# Editing an antibody Fv against the YdaS antitoxin

The target is the YdaS antitoxin of the YdaST toxin-antitoxin system from Paracoccaceae: MLKQSILHRMNQKELISIWGSAAALARALNKPEATVNHWFQRGSIPAKHDAAIIEAARRAGHVVTPEDLFKLRQEMARRMERAA

The starting Fv, numbered sequentially along each chain: VH: QVQLPESGPRLVKPSETLSLTCSVSGESITNENLYWTWIRQHPGKGLEWIGNIYHTGITDYSPSLKTRLTISIDTSKNQFYLRLNSATAADTAVYYCARLLLVRISPRHIHNLMDVWGQGTTVTVSS VL: DIVMTQSPLSLPVTPGEPASISCRSSQSLGNPYQPTRLDWYLQKPGQSPQLLIYLASKRFSGVPDRFSGSGSGTYFTLKISRVEAEDVGVYYCMQAFAGPRTFGQGTKVEIK

The predicted pose of the binder on its target:
């Protein structure tokens, strides 16, 4: 039985690496690649997709939490503000 | 003790639908740490993964079969099902159901084990 | 799809002697940040497959310690240190690194 431990904060690169590419993530979610590419280009993943992303990660052998996705969205928004 | 007997017609005519049932006993099909799996074994070719289903109905299908394949689940009967449309002789195989146990191996990683298999049922696709 | 190729396809053995089976993948089955998702199964005569080794080297519950697995990248080995009569059957490697899961063609181990 594994203890609950403090998880490292997940960034965009780490999330995508679970599937290897944005295209592979799109296939795992049964969504058009362009839709997923737009999320990362825009710097925003709509929260309505969180359950699907968490489940797709689980199928791929990875633990992703709702907190991971919440914090990822915050970091993506901050990066877009700096770039503007 | 978990058992996964497969059942269904043993002979299917070409172009018809191959349909199988996996009856799960000794375990609830709604267990959140389990996926439910179909695998087949071709004469002389070995094992081929067909697809998985989670108790909520979420599926993951082999790309080569996806256009003909439906996997479904009935939690009230503790059963899951395989339908493969437009059967051909290439679909002749022994069909197994199996459970896929999710094991957390680190804070960030899970490995999925096919740790319990059914006995297998032979389906022949022939005129 | 990742193609898994086993060698040899047939392996006659004498009880008490070691045996070795290899499995090659058409692509690397891991990276520095992920475990090696390569599993081994045994299908004894008249039986369903049973899990022996997972994550390249870990023995599944109840599997005797004469079975060991090793390898990384694209080359993997299953070894039986001292073959017993009950070890006969067909051995399959399977990758779970990338969808779809794929199996090797099998290695039939039988007594000489």
């Amino acid at each position: 039985m594994l203890k609950q431990s403090i998880l490292h904060r997940m960034n965009q690169k780490e999330l995508i690496s679970i599937w290897g590419s944005a295209a592979a993530l799109a296939r795992a979610l049964n969504k058009p690649e362009a839709t997923v590419n737009h999320w990362f280009q825009r710097g925003s993943i709509p929260a309505k997709h969180d359950a699907a992303i968490i489940e797709a990660a689980r199928r791929a052998g990875h633990v992703v939490t709702p907190e991971d996705l919440f914090k990822l969205r915050q970091e993506m928004a901050r990066r877009m503000e700096r770039a503007a | 003790q978990v058992q996964l007997p497969e059942s269904g017609p043993r002979l299917v005519k070409p172009s018809e639908t191959l349909s199988l049932t996996c009856s799960v006993s000794g375990e609830s099909i709604t267990n959140e740490n389990l996926y439910w799996t179909w695998i087949r074994q071709h004469p002389g070719k070995g094992l081929e993964w067909i697809g998985n289903i989670y108790h909520t109905g979420i599926t993951d299908y082999s790309p080569s079969l996806k256009t003909r394949l439906t996997i479904s689940i009935d939690t009230s009967k503790n059963q899951f099902y395989l339908r493969l449309n437009s059967a051909t002789a290439a679909d002749t195989a022994v069909y197994y159901c199996a459970r896929l146990l999710l094991v957390r191996i680190s804070p960030r990683h899970i490995h999925n084990l096919m740790d319990v298999w059914g006995q297998g049922t032979t389906v022949t696709v022939s005129s | 799809d990742i193609v898994m190729t086993q060698s040899p396809l047939s392996l006659p053995v004498t009880p008490g002697e070691p045996a070795s089976i290899s499995c090659r993948s058409s692509q690397s089955l891991g990276n520095p940040y992920q475990p090696t998702r390569l599993d081994w199964y045994l299908q004894k005569p008249g039986q369903s497959p049973q899990l022996l080794i997972y994550l390249a080297s870990k023995r599944f519950s109840g599997v005797p310690d004469r079975f060991s697995g090793s390898g990384s990248g694209t080359y993997f080995t299953l070894k039986i240190s001292r073959v017993e009569a009950e070890d006969v059957g067909v051995y399959y490697c399977m990758q779970a690194f990338a969808g779809p899961r794929t199996f090797g063609q099998g290695t039939k181990v039988e007594i000489k």

All structures and binding effects here are predicted from computed interfaces, not measured.

## Step 1

Q: Does threonine in place of heavy-chain Ile110, with serine in place of light-chain Gln34, outperform the starting design?

A: No, predicted binding is on par. Thr110 keeps the backbone hydrogen bond to target Gly61 but loses contact with target Val63. The shorter Ser34 still hydrogen-bonds to target His62 without packing against it. The start remains the working design.

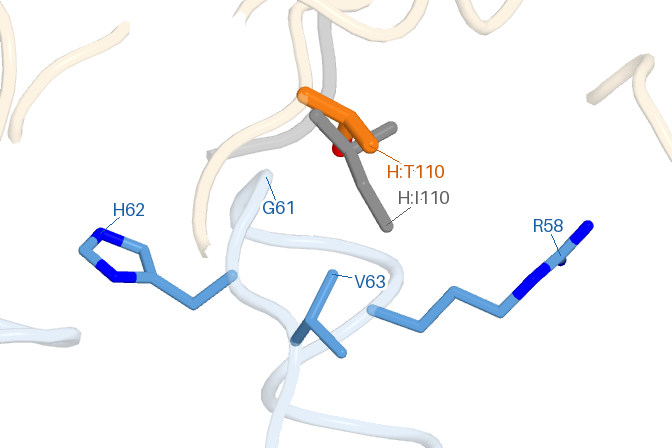
Threonine (orange) in place of heavy-chain Ile110 (gray), with target Gly61 and Val63 (blue). Each close-up shows one of several predicted models, with close polar atoms joined by dashes; the text goes by what most predictions agree on, which may be fewer bonds.

## Step 2

Q: Is isoleucine in place of heavy-chain Arg104, with tyrosine in place of heavy-chain Ile110, harmful or helpful?

A: Harmful in the prediction, so neither is kept. Both original residues touch target Val63. Tyrosine may be too bulky there, but the variant cannot be placed reliably, leaving the cause uncertain.

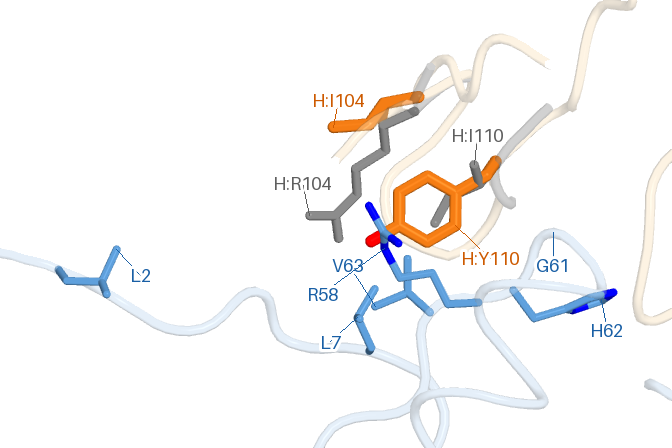
Isoleucine and tyrosine in place of heavy-chain Arg104 and Ile110, with target Gly61 and Val63.

## Step 3

Q: Does glutamate in place of heavy-chain Leu102, with arginine in place of light-chain Ala98, loosen the binder's hold?

A: No, the predicted hold becomes firmer, and both enter the working design. Where leucine simply rested against target Arg58, glutamate forms a salt bridge. Arg98 reaches further than alanine, hydrogen-bonding to the backbone of target Ser17 and Trp19 and lying against that tryptophan. Either edit, or both, could be responsible.

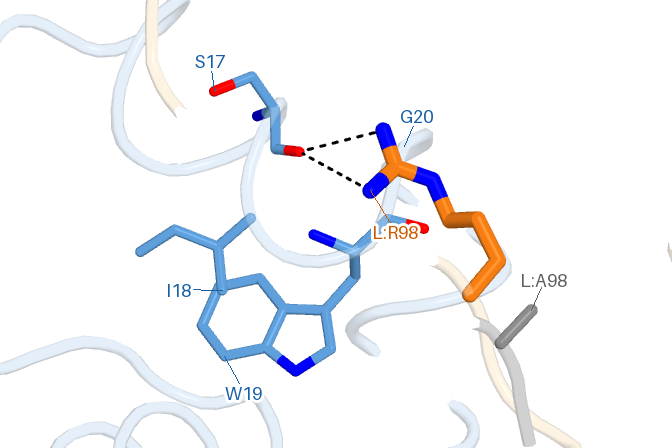
Arginine in place of light-chain Ala98, with target Ser17 and Trp19.

## Step 4

Q: Might isoleucine in place of heavy-chain Val103 make binding poorer?

A: No, similar binding is expected. Neither residue makes lasting contact with the target, so the extra carbon probably has nothing to engage. Valine stays.

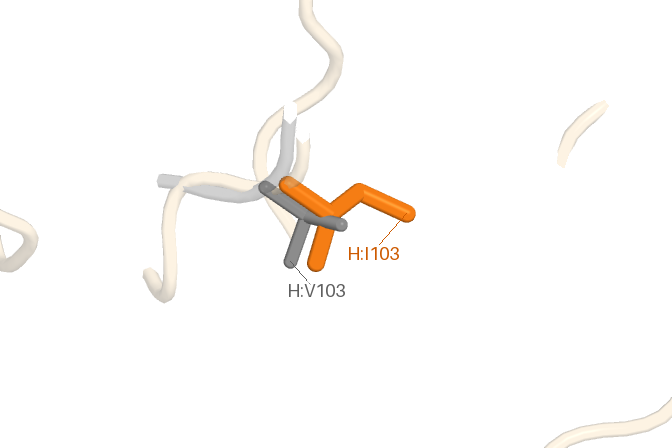
Isoleucine in place of heavy-chain Val103, with no target residue near enough to draw.

## Step 5

Q: What would you anticipate from leucine in place of light-chain Arg98?

A: Essentially no predicted change. Leucine gives up the hydrogen bonds to the target backbone but nestles against target Trp19 and Gly20, suggesting that nonpolar contact can compensate. Arginine stays.

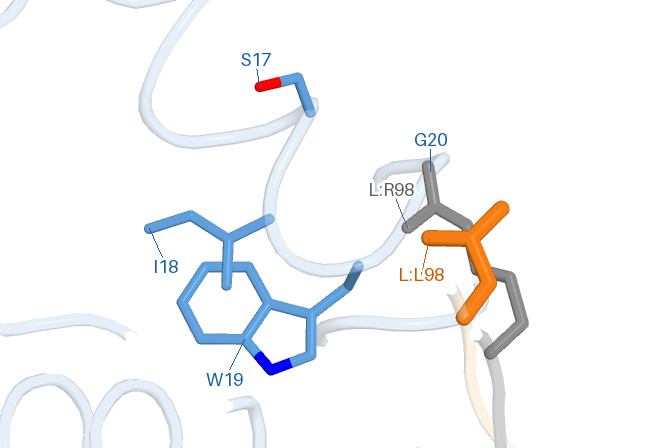
Leucine in place of light-chain Arg98, with target Trp19 and Gly20.

## Step 6

Q: Stronger, weaker or unchanged: where does aspartate in place of heavy-chain Glu102, with threonine in place of light-chain Arg37, belong?

A: Far weaker, by prediction, and both are dropped. Glu102 pairs with target Arg58, while Arg37 hydrogen-bonds to the backbone of target Gly61. The shorter replacements may not reach, though no dependable structure shows this or separates their effects.

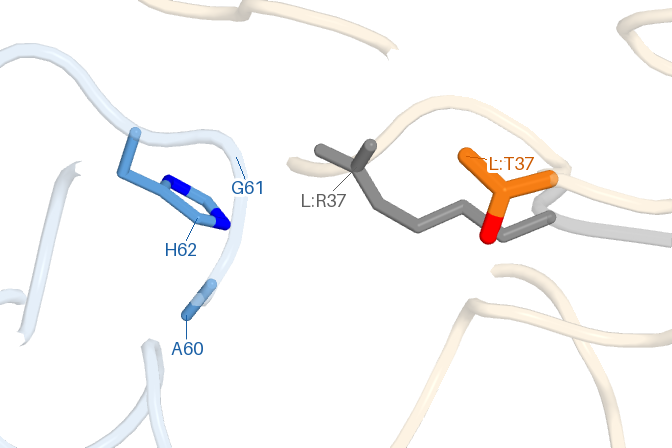
Threonine in place of light-chain Arg37, with target Ala60, Gly61 and His62.

## Step 7

Q: Does arginine in place of heavy-chain Tyr35, with tyrosine in place of light-chain Arg98, outperform the working design?

A: No, modelled performance is on par, and neither is kept. Arg35 turns a hydrogen bond with target Glu55 into a salt bridge, but repulsion from nearby target Arg58 may offset it. Tyr98, like leucine, trades hydrogen bonds for packing against target Trp19 and Gly20.

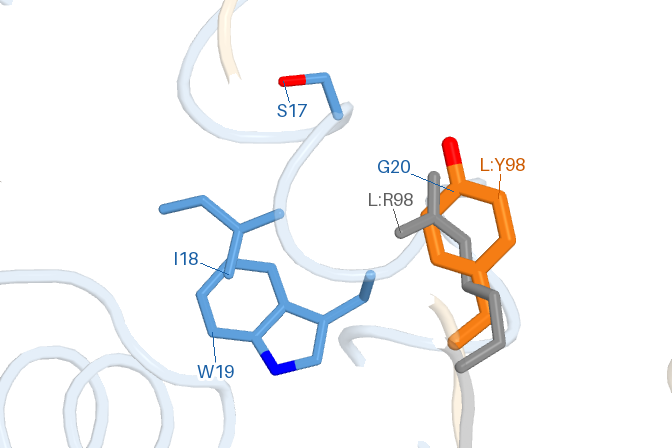
Tyrosine in place of light-chain Arg98, with target Trp19 and Gly20.

## Step 8

Q: Does tyrosine in place of heavy-chain Glu102 help or harm the complex?

A: It harms predicted binding. Tyrosine lies against target Arg58 and Arg59 and hydrogen-bonds to their backbone, but forfeits the salt bridge to Arg58. Charge pairing appears to be worth more here than added contact, and glutamate stays.

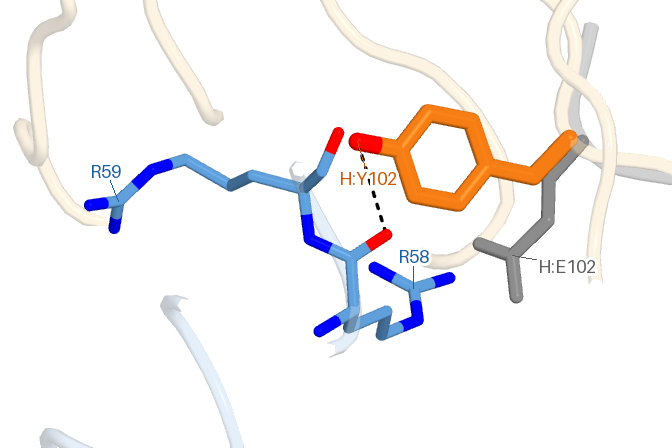
Tyrosine in place of heavy-chain Glu102, with target Arg58 and Arg59.

## Step 9

Q: Does threonine in place of heavy-chain Ile110, by itself, reduce the binder's hold?

A: No, the computed hold is firmer, and threonine joins the working design. The backbone bond to target Gly61 survives, while packing against target Gly61 and Val63 disappears, as do heavy-chain Tyr35's contacts. These losses do not explain the gain. The same edit in step 1 had a partner edit and a different background.

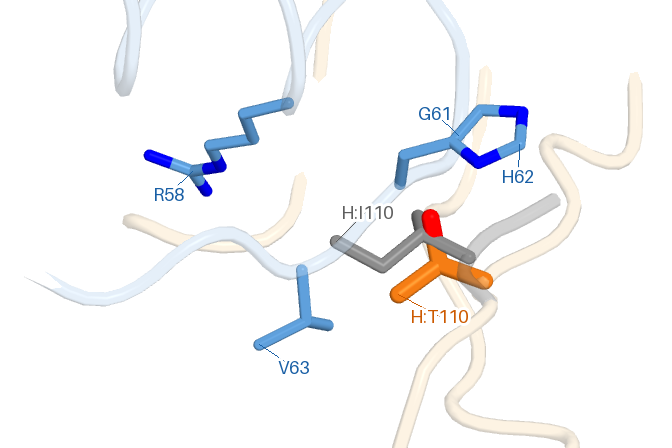
Threonine in place of heavy-chain Ile110, with target Gly61 and Val63.

## Step 10

Q: Might tyrosine in place of heavy-chain Arg104, with serine in place of heavy-chain Arg108, weaken binding?

A: Yes, far poorer binding is expected, and both arginines stay. Arg104 touches target Val63, while Arg108 hydrogen-bonds to that valine's backbone and forms a salt bridge with target Asp68. Losing the bridge is a plausible cause, although the variant's placement is uncertain.

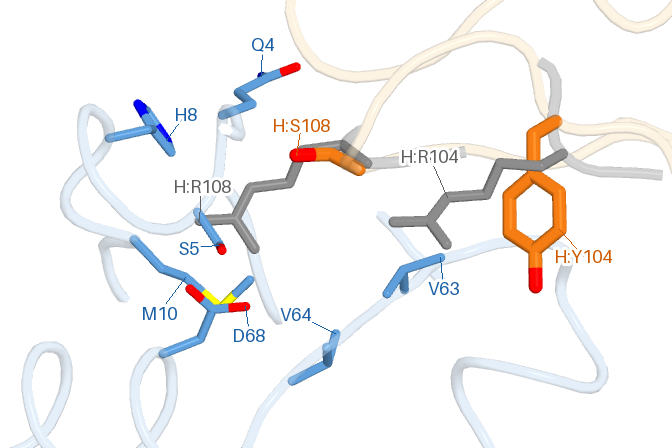
Tyrosine and serine in place of heavy-chain Arg104 and Arg108, with target Val63 and Asp68.

## Step 11

Q: What would you expect from asparagine in place of heavy-chain His109, with tyrosine in place of light-chain Phe97?

A: Essentially no change in predicted binding, so neither is adopted. Asn109 swaps packing against target His62 for a hydrogen bond, apparently an even trade. Neither aromatic residue at light-chain 97 steadily engages the target.

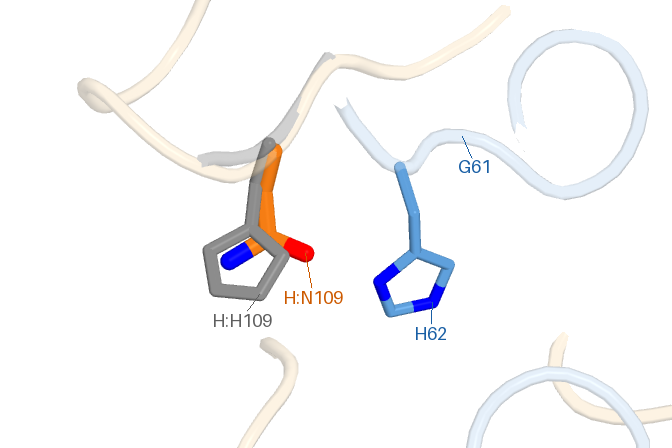
Asparagine in place of heavy-chain His109, with target Gly61 and His62.

## Step 12

Q: Does serine in place of heavy-chain Arg104, with tyrosine in place of heavy-chain Arg108, give a stronger, weaker or unchanged binder?

A: A far weaker one in the prediction, and both are discarded. No trustworthy arrangement emerges to replace the arginines' contacts with target Val63 and Asp68. Small and large neutral replacements have both fared badly, suggesting that charge matters, but neither arginine has been changed alone.

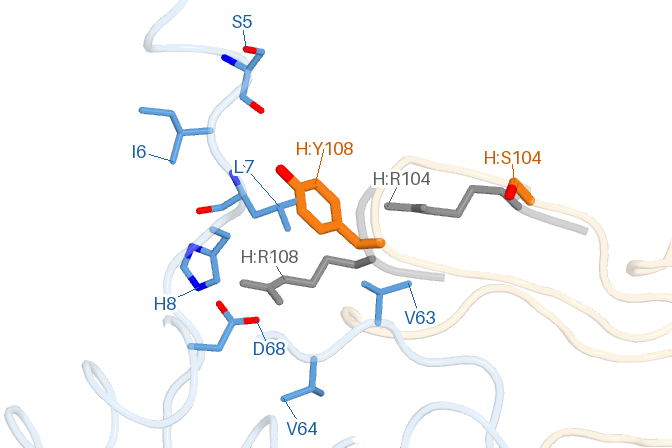
Serine and tyrosine in place of heavy-chain Arg104 and Arg108, overlaid on the working design's pose, with target Val63 and Asp68.

## Step 13

Q: Does serine in place of heavy-chain Asn112, with lysine in place of light-chain Arg98, outperform the working design?

A: No, it is predicted to underperform, and neither is kept. Serine loses asparagine's faint contact with target Arg59. Lysine keeps arginine's charge but neither its hydrogen bonds to the backbone of target Ser17 and Ile18 nor its packing against target Trp19. Charge alone seems insufficient there, though serine may share the blame.

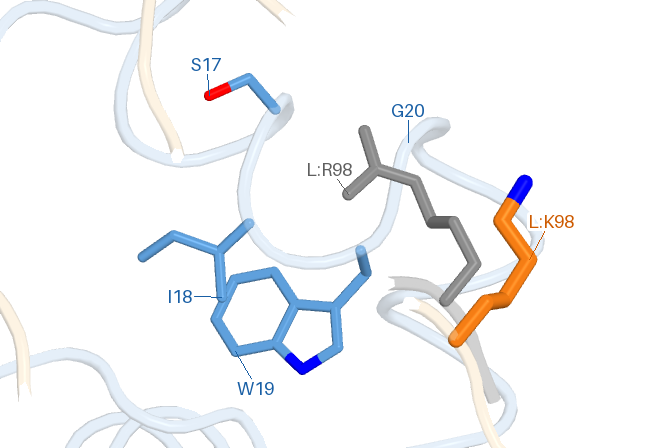
Lysine in place of light-chain Arg98, with target Ser17, Ile18 and Trp19.

## Step 14

Q: Is phenylalanine in place of heavy-chain Asn112, with threonine in place of light-chain Gln34, harmful or helpful?

A: Helpful to modelled binding, and both enter the working design. Asparagine only grazed target Arg59, whereas phenylalanine's broad ring rests against target Arg58 and Arg59. Thr34 loses glutamine's contact with target His62. The ring seems the likelier contributor, but the edits are not tested separately.

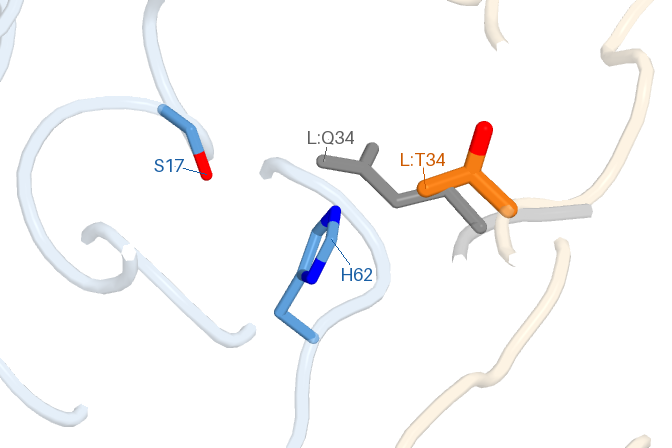
Threonine in place of light-chain Gln34, with target Ser17 and His62.

## Step 15

Q: Does tyrosine in place of heavy-chain His55, with asparagine in place of heavy-chain His109, loosen the hold?

A: No, the predicted hold is about the same, and the working design stands. Neither residue at heavy-chain 55 maintains target contact, and Asn109 again exchanges packing for a hydrogen bond with target His62.

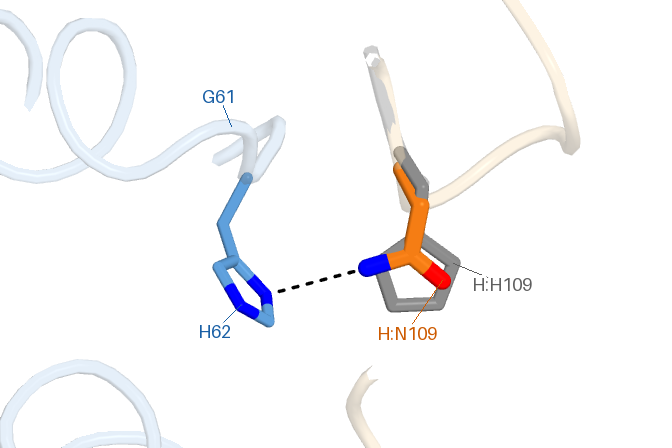
Asparagine in place of heavy-chain His109, with target Gly61 and His62.

## What the predictions favor

The best design comes from step 14 and is predicted to bind far better than the start. It carries heavy-chain Glu102, Thr110 and Phe112 with light-chain Thr34 and Arg98.

Its sequence: VH: QVQLPESGPRLVKPSETLSLTCSVSGESITNENLYWTWIRQHPGKGLEWIGNIYHTGITDYSPSLKTRLTISIDTSKNQFYLRLNSATAADTAVYYCARLLEVRISPRHTHFLMDVWGQGTTVTVSS VL: DIVMTQSPLSLPVTPGEPASISCRSSQSLGNPYTPTRLDWYLQKPGQSPQLLIYLASKRFSGVPDRFSGSGSGTYFTLKISRVEAEDVGVYYCMQAFRGPRTFGQGTKVEIK

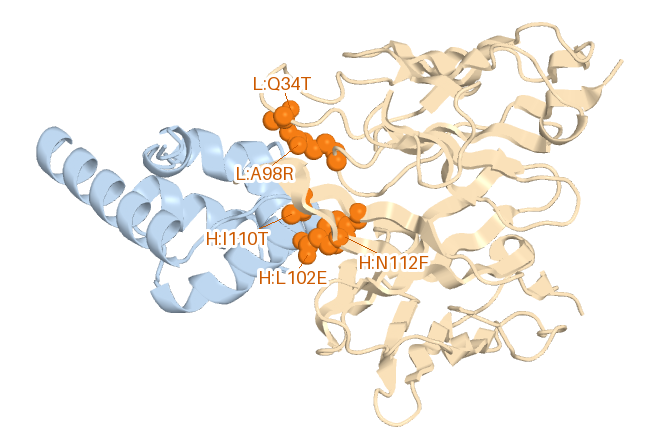
The final complex, with the target pale blue, the binder pale orange and the changed side chains as orange spheres.

Around target Arg58 and Arg59, the predictions favor glutamate at heavy-chain 102 for a salt bridge, alongside aromatic packing from heavy-chain Tyr35, Tyr54 and Phe112. Along the target's Gly61 to Val63 loop, they favor hydrogen bonds to the backbone from heavy-chain Thr110, light-chain Arg37 and heavy-chain Arg108, which also pairs with target Asp68. Light-chain 98 appears to need a side chain that reaches target Trp19, as arginine, leucine and tyrosine all do.

The predictions argue against trading heavy-chain Glu102 for tyrosine, shortening it together with light-chain Arg37, or replacing heavy-chain Arg104 along with either Arg108 or Ile110. They also disfavor pairing lysine at light-chain 98 with serine at heavy-chain 112.